Design review: a helical minibinder on the blue light sensor protein from Christiangramia

The surface covered by this binder has two characters. One side is a target helix that offers greasy side chains, a proline and several charged residues. The other is a set of strand edges and loops, rich in exposed backbone and mixed charges. The target is a blue light sensor protein from Christiangramia, and the binder is an 89-residue minibinder with two helices and a C-terminal loop at the interface. Nothing described here was made or tested in a laboratory: the structures are computed models, and every effect on binding is a prediction.

Target sequence: MKLPYTICYTSVANQLDDDEVNEIFEITARHNNNCKIQGLLLYSKDTNRFFQVLEGEKKEVIKLYHEKILKDPRHSEVTEIFHKPTSKPIFFKYTSKFNLIKSGEDLQEIKKYIEEHKYSKANSDEVLRLLEPFLILYS
Starting binder sequence: MTEKEIREEYREINKRYQEGYERVKKEYERVAASKDFEDPEDKKYALHLLSLRLKLFAESIRALDRKAARLLREARAGRGEGLRFPSFN

Backbone model:
Amino acid sequence: MKLPYTICYTSVANQLDDDEVNEIFEITARHNNNCKIQGLLLYSKDTNRFFQVLEGEKKEVIKLYHEKILKDPRHSEVTEIFHKPTSKPIFFKYTSKFNLIKSGEDLQEIKKYIEEHKYSKANSDEVLRLLEPFLILYS
Amino acid sequence: MTEKEIREEYREINKRYQEGYERVKKEYERVAASKDFEDPEDKKYALHLLSLRLKLFAESIRALDRKAARLLREARAGRGEGLRFPSFN
């Protein structure tokens, strides 16, 4: 098996109400769990921004990113942070389920998971650094 | 929350945002001036990540300012009972 692959990006949401955001979360979790893609999806209502980490088999992760995420009209200004193979994935052994960050409690839980198991120290540290502005409201 | 409580919470949270923003800004300036990169793409990537972090901090600061202003208006109008600050979503 080839090394797991990680893509991390952020984007600006196109005017979405709560129901539309919930639908995005439900569809994303269902799809990614079916494709064994781990990671997280965060939506910040205050800054109107998505932040997502996708981690799994390279073919599945790249297909999802290029065929669905980049073409989704519900967001814009997709800014890729990194995409690379990794021998030490961020989410390996923590959960088989894709993580949805809807609340400060969700955010604190994922922060704790990442900090407690920093086998992919460089990628984990970069994700935590990018999450810092969101985390400040919850300490 | 009273107006006083809102202003105190805003000041504490804003301080943490400003300190984080300034820390990242200083690192950006250090990297921009650095001549230690053998591959210019590595420098470009490092600056890209730092500028993105600055952008996210700036967006969060503006969102904090808007939230504080809204809370102060509600408190002045007598509708401050039950308001809480801060909140993620």
């Amino acid at each position: 098996m080839k090394l797991p692959y990680t893509i991390c990006y952020t984007s600006v949401a196109n005017q979405l109400d709560d129901d539309e955001v919930n639908e995005i979360f439900e569809i994303t979790a269902r799809h990614n769990n079916n494709c064994k893609i781990q990671g997280l999806l965060l939506y910040s209502k205050d800054t109107n921004r998505f932040f997502q980490v996708l981690e799994g088999e390279k073919k599945e992760v790249i297909k999802l990113y290029h065929e669905k995420i980049l073409k989704d009209p519900r967001h814009s200004e997709v800014t890729e942070i990194f995409h690379k193979p990794t021998s030490k994935p961020i989410f390996f052994k923590y959960t088989s389920k894709f993580n949805l960050i809807k609340s400060g409690e969700d955010l604190q839980e994922i922060k704790k998971y990442i900090e407690e198991h920093k086998y992919s120290k460089a990628n984990s540290d970069e994700v935590l650094r990018l999450l810092e502005p969101f985390l400040i409201l919850y300490s | 929350m009273t107006e006083k409580e809102i202003r105190e919470e805003y000041r504490e949270i804003n301080k943490r945002y400003q300190e984080g923003y300034e820390r990242v800004k200083k690192e950006y300036e250090r990297v921009a001036a650095s001549k230690d990169f053998e591959d210019p793409e590595d420098k470009k990537y490092a600056l890209h990540l730092l500028s993105l972090r600055l952008k996210l901090f700036a967006e969060s600061i503006r969102a904090l300012d808007r939230k504080a202003a809204r809370l102060l208006r509600e408190a002045r109008a007598g509708r401050g009972e039950g308001l809480r600050f801060p909140s993620f979503n």

In the starting model, binder helix 1 used Ile13, Arg16, Tyr17 and Arg23 along the target helix, from Glu132 to Leu137. Binder helix 2 crossed the middle of the site, with Leu49, Leu52, Arg53 and Phe57 near the target's Ile81, Leu130 and Pro133, and Lys55, Glu59 and Lys67 facing its charged residues. In the binder's tail, Phe88 filled a pocket between the target's Leu42, Lys102 and Tyr138. Each variant below was compared with the template, meaning the best design so far; a variant replaced the template only if it was predicted to bind better.

The first variant was p.Pro86Val, in the binder's C-terminal loop, where the proline rested against the target's Leu137. The predicted effect was neutral, and the template stayed as it was. Val86 leaned on Tyr138 instead of Leu137, and the neighboring Phe88 lost its contact with Leu107. One small greasy residue had replaced another, which probably explains why so little changed.

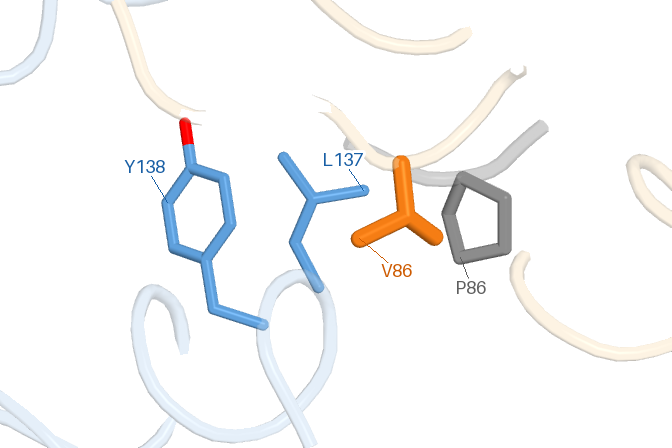
Close-up of p.Pro86Val, with the old side chain in gray, the new one in orange and the target's Leu137 and Tyr138 in blue. Each close-up shows one of several predicted models, with close polar atoms joined by dashes; some don't hold up in repeat predictions, and the text doesn't count them.

Next came p.Arg16Pro + p.Phe57Trp. Arg16, on helix 1, packed against the target's Ile136 and hydrogen-bonded to that residue's backbone and to Ser139. Phe57, on helix 2, packed on Glu132, Pro133 and Ile136. The pair came out behind in the prediction. Pro16 kept only the Ile136 packing, and Trp57 no longer reached Ile136. Proline also tends to disrupt a helix, a likely handicap, though the two swaps cannot be separated.

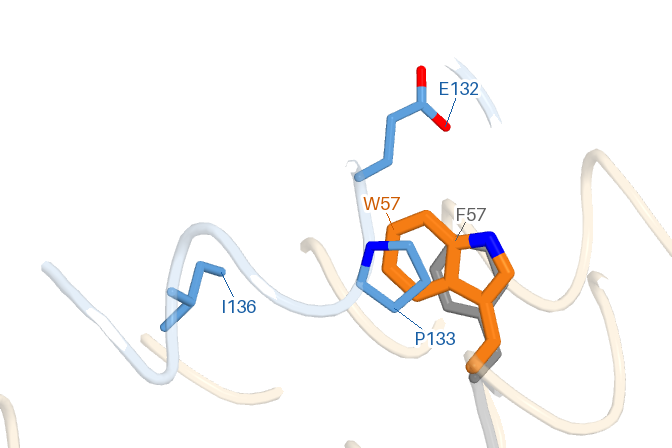
Close-up of p.Phe57Trp beside the target's Glu132, Pro133 and Ile136.

The p.Arg53Lys + p.Leu56Phe variant changed two neighbors on helix 2. Arg53 lay over the target's Arg129 and Leu130 and formed a salt bridge with Glu132, while Leu56 packed on the target's Arg49. The variant was predicted to weaken binding severely. Lys53 kept the salt bridge but lost Leu130. Phe56 spread over Thr10, Arg49, Leu130, Pro133 and Phe134, while Tyr45, Leu49 and Leu52 each gave up a contact. The bulkier ring may have crowded its neighbors, so more contacts at one position did not mean a better interface.

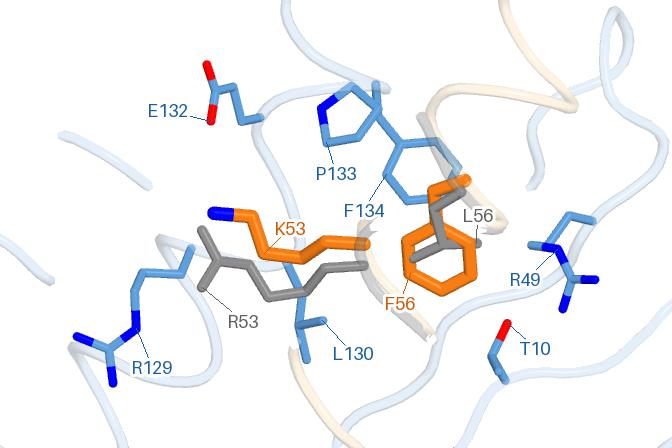
Close-up of p.Arg53Lys + p.Leu56Phe among target residues including Arg49, Arg129, Leu130, Glu132 and Pro133.

In p.Glu59Gly, a single swap on helix 2, the glutamate had packed on the target's Thr47 and paired with Arg49 in a salt bridge. The predicted effect was negative. Gly59 was left with a faint touch on Thr47. Losing a negative charge opposite an arginine is the likeliest reason, and glycine also loosens a helix.

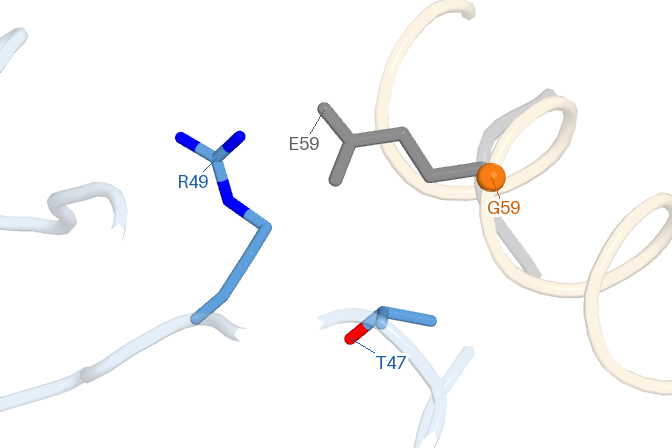
Close-up of p.Glu59Gly near the target's Thr47 and Arg49.

The p.Leu56Asp + p.Pro86Gly variant altered helix 2 and the loop together. Leu56 packed on the target's Arg49, and Pro86 on Leu137. Binding was predicted to be weaker. Both new residues made only marginal contacts, and Leu52 lost Thr10 and Leu130. Asp56 came near an arginine, but the greasy surface given up at both positions may have mattered more.

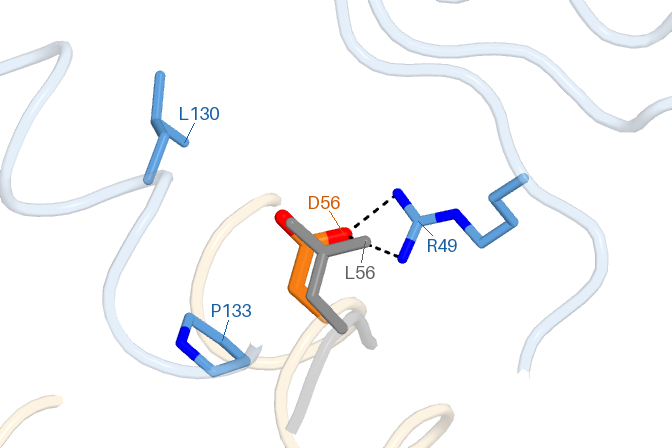
Close-up of p.Leu56Asp near the target's Arg49, Leu130 and Pro133.

With p.Arg23Lys, the swap fell on helix 1, where the arginine formed a salt bridge with the target's Glu132. The prediction put this variant level with the template, which was kept. Lys23 had no steady contact with the target, so that salt bridge seems to contribute little on its own. Arg53 also reached Glu132, which may have covered the loss.

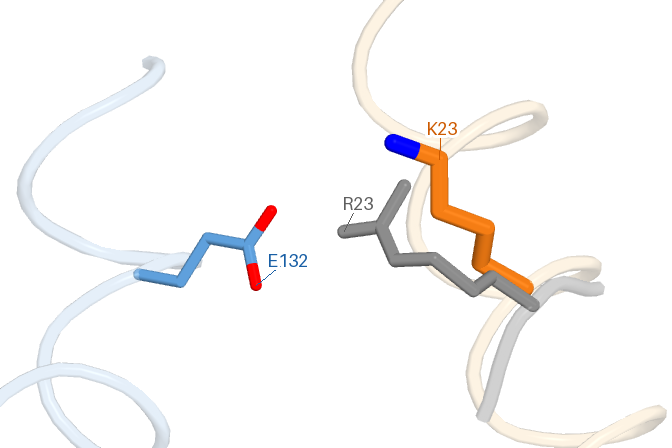
Close-up of p.Arg23Lys near the target's Glu132.

The p.Tyr17Arg + p.Arg53Thr variant touched both helices. Tyr17 packed on the target's Pro133, Ile136 and Leu137 and hydrogen-bonded to the backbone of Pro133; Arg53 had the Arg129, Leu130 and Glu132 contacts already described. Predicted binding dropped sharply. The binder shifted on the target, Arg17 kept only Ile136, and Thr53 kept only Arg129. A charged chain is a poor substitute for an aromatic ring on a greasy patch, but the contacts cannot divide the loss between the swaps.

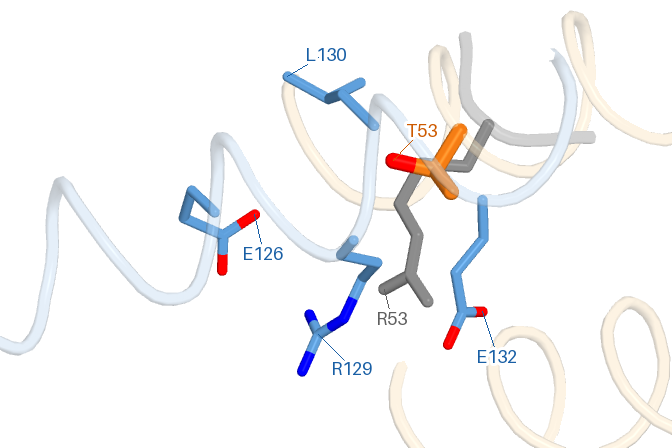
Close-up of p.Arg53Thr near the target's Glu126, Arg129, Leu130 and Glu132.

In p.Arg16Trp + p.Arg53Ala, both arginines, with the same contacts as before, were replaced by uncharged residues. This variant fell behind the template in the prediction. The binder shifted again: Trp16 packed on the target's Glu132 and Ile136, while Ala53 made only slight contact with Leu130 and Pro133. The interface lost the Arg53 salt bridge to Glu132, a plausible cost, along with the hydrogen bonds from Arg16.

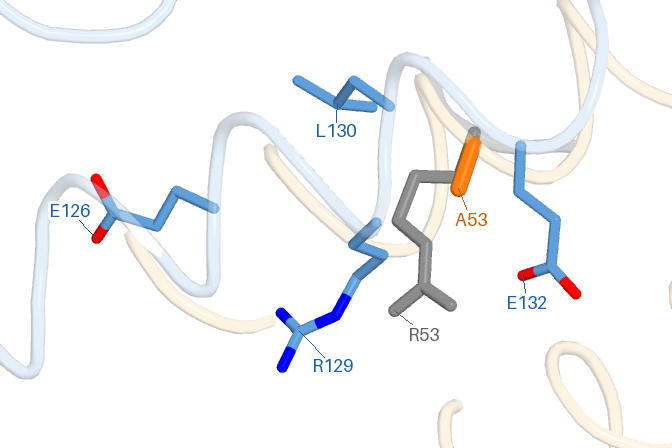
Close-up of p.Arg53Ala near the target's Glu126, Arg129, Leu130 and Glu132.

The p.Arg16Ile variant tested position 16 alone, again replacing the arginine that packed on the target's Ile136 and hydrogen-bonded to its backbone and to Ser139. It was predicted to diminish binding. Ile16 still packed on Ile136 but could not form the side-chain hydrogen bonds, which suggests that grease alone is not enough here.

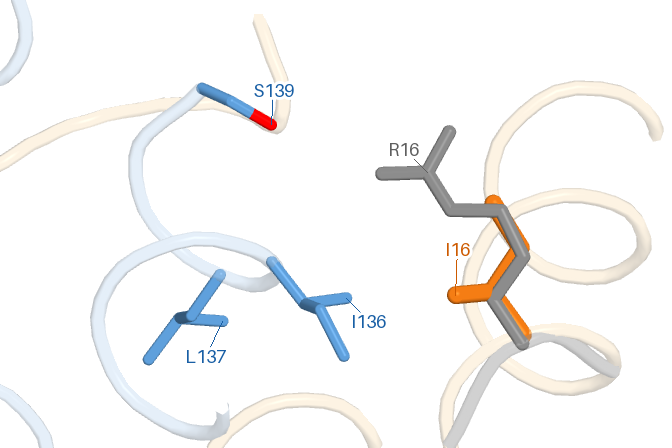
Close-up of p.Arg16Ile near the target's Ile136, Leu137 and Ser139.

Helix 2 was changed twice in p.Leu52Gln + p.Ala63Gln. Leu52 packed on the target's Thr10, Ile81 and Leu130, and Ala63 on Asp46. The outcome was a predicted loss of affinity. Gln52 kept only Ile81, whereas Gln63 kept Asp46 and added Thr47. The polar group placed among greasy neighbors at position 52 is the more obvious suspect, but the pairing leaves that unproven.

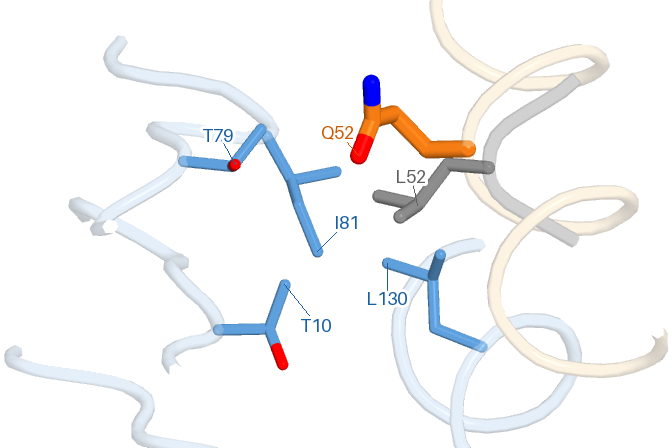
Close-up of p.Leu52Gln near the target's Thr10, Thr79, Ile81 and Leu130.

In p.Tyr45Lys + p.Ser60Asn, also on helix 2, Tyr45 had hydrogen-bonded to the backbone of the target's Ile81, and Ser60 had only grazed Thr47 and Pro133. No real change was predicted, and the template was retained. Lys45 found no steady partner, while Asn60 packed on Pro133 and Phe134. The new contacts may have offset the lost one, or both may count for little.

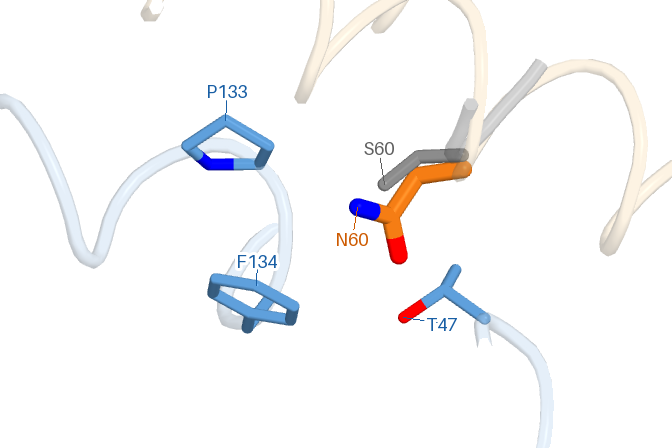
Close-up of p.Ser60Asn near the target's Thr47, Pro133 and Phe134.

The p.Pro86Asn variant returned to the loop residue that packed on the target's Leu137. It came out ahead in the prediction and became the new template. Asn86 packed on Tyr138, and its side chain hydrogen-bonded to the backbone of Ser139. Arg16 lost its own hydrogen bond to Ser139 in exchange. A small polar side chain probably suits this exposed backbone better than proline, which has no side-chain group for hydrogen bonding.

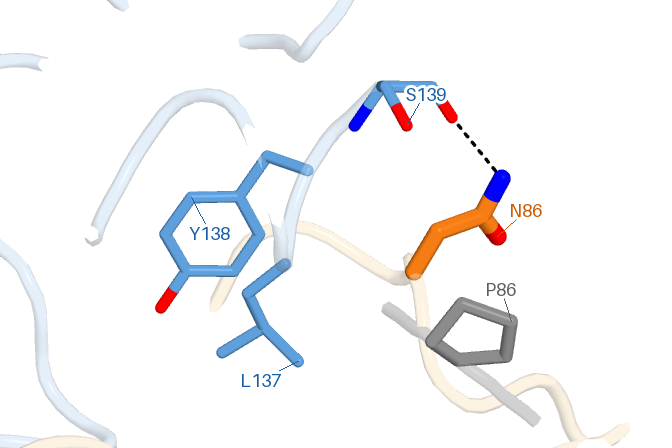
Close-up of p.Pro86Asn near the target's Leu137, Tyr138 and Ser139.

Built on that template, p.Lys67Tyr + p.Phe88Ile changed the end of helix 2 and the tail. Lys67 packed on the target's Asp46 and formed a salt bridge with it; Phe88 sat among Leu42, Ile101, Lys102, Ser103 and Tyr138. The variant was predicted to bind less well. Tyr67 had no steady contact, and Ile88 kept only Ser103 and Tyr138. A lost charge pair and a less filled pocket could each have contributed.

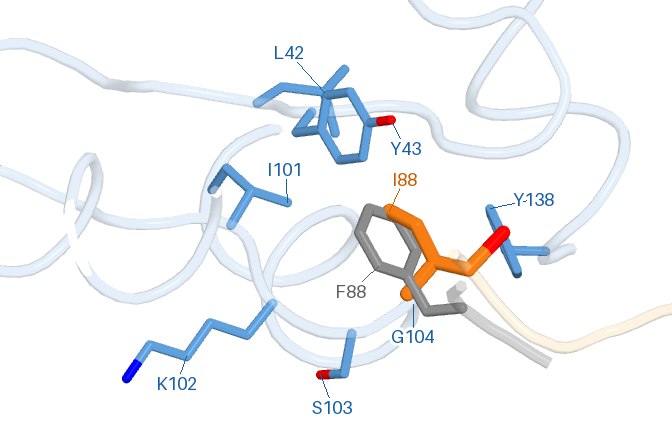
Close-up of p.Phe88Ile in the pocket formed by target residues including Leu42, Ile101, Lys102, Ser103 and Tyr138.

The p.Phe57Leu + p.Glu59Tyr variant again replaced the phenylalanine on the target's Glu132, Pro133 and Ile136, along with the glutamate paired with Arg49. Its predicted effect was negative. Leu57 held only Pro133, and Tyr59 packed on Arg49 without a charge to match it. Either the smaller side chain or the missing charge could be responsible.

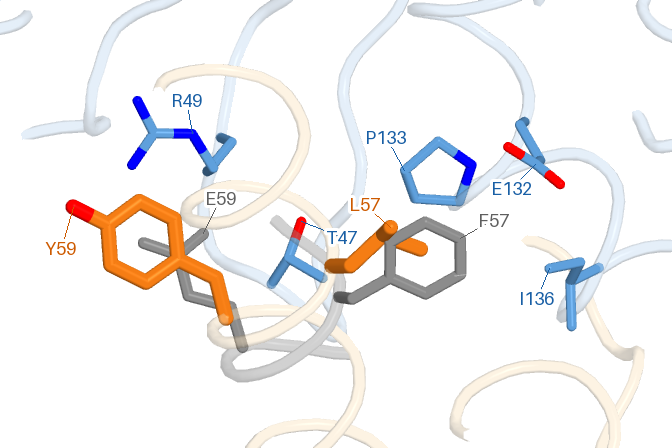
Close-up of p.Phe57Leu + p.Glu59Tyr near the target's Thr47, Arg49, Glu132, Pro133 and Ile136.

For p.Asp42Phe + p.Lys55Val, the old residues were Asp42, hydrogen-bonded to the target's His83, and Lys55, which formed a salt bridge with Glu77 despite lying near the like-charged Arg49. The prediction placed this variant behind the template. Phe42 had no steady contact and Val55 only brushed Arg49. Two polar partners on the target were left unanswered, which probably hurt.

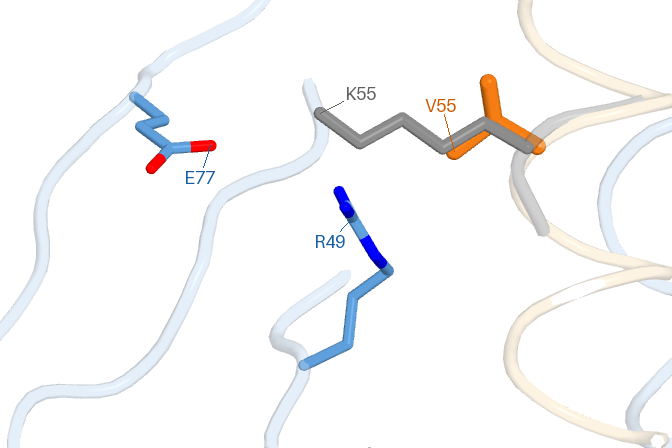
Close-up of p.Lys55Val near the target's Arg49 and Glu77.

The p.Ser87Gln + p.Phe88Met variant changed adjacent tail residues. Ser87 merely grazed the target's Asp46 and Tyr138, while Phe88 filled the pocket of Leu42, Ile101, Lys102, Ser103 and Tyr138. The pair was predicted to boost binding and became the template. Gln87 touched the target as lightly as the serine had, and Met88 kept all five pocket contacts. The contacts therefore do not explain the gain, and it cannot be assigned to either swap.

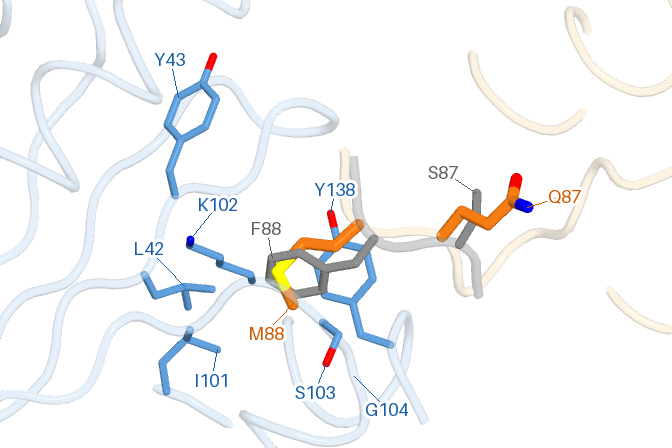
Close-up of p.Ser87Gln + p.Phe88Met near target residues including Leu42, Ile101, Lys102, Ser103 and Tyr138.

In p.Arg16His + p.Phe57Tyr, Arg16 now only packed on the target's Ile136, and Phe57 still covered Glu132, Pro133 and Ile136. Predicted binding fell by a large margin. His16 kept Ile136; Tyr57 hydrogen-bonded to Glu132 and packed on Pro133, but lost Ile136. Arg23 also lost its salt bridge with Glu132. The added polarity at position 57 may fit this greasy patch poorly, though the swaps came together.

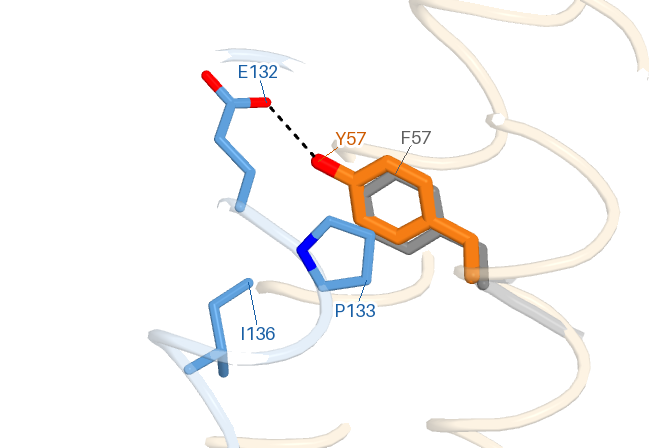
Close-up of p.Phe57Tyr near the target's Glu132, Pro133 and Ile136.

The best design overall was therefore the starting binder carrying p.Pro86Asn + p.Ser87Gln + p.Phe88Met, predicted to bind far better than the start.

Final binder sequence: MTEKEIREEYREINKRYQEGYERVKKEYERVAASKDFEDPEDKKYALHLLSLRLKLFAESIRALDRKAARLLREARAGRGEGLRFNQMN

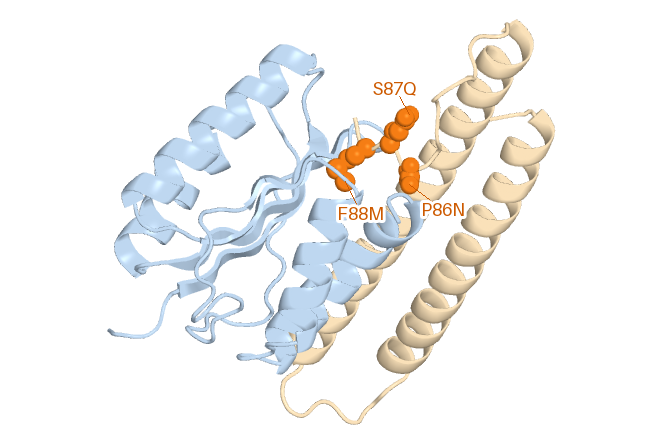
The whole final complex, with the target in pale blue, the binder in pale orange and the side chains that differ from the start as orange spheres.

Taken together, the predictions favor a binder that meets the target's helix with a greasy, aromatic face edged by positive charge. Tyr17 and Phe57 cover Pro133 and Ile136, and every replacement tried at either position came with a loss, though always alongside another swap. Leu52 and Leu56 appear best left as leucines, with the same caution. Arg53 is favored between Leu130 and Glu132. At position 16, the isoleucine variant alone makes a case for arginine over a purely greasy residue, even though its hydrogen bonds were absent from the final model.

Toward the strands and loops, the predictions favor matched charge: Glu59 opposite Arg49, supported by a single swap, and, less securely, Lys55 opposite Glu77 and Lys67 opposite Asp46. Position 23 tolerated lysine, and position 45 tolerated it in company with p.Ser60Asn. In the tail, asparagine is favored at 86, where valine made no difference, and a long, flexible greasy side chain such as methionine looks suitable in the pocket at 88, with the role of Gln87 unresolved. What the predictions advise against is removing charges that face an opposite charge, placing polar groups in the greasy center, and adding bulk at position 56 merely to collect contacts.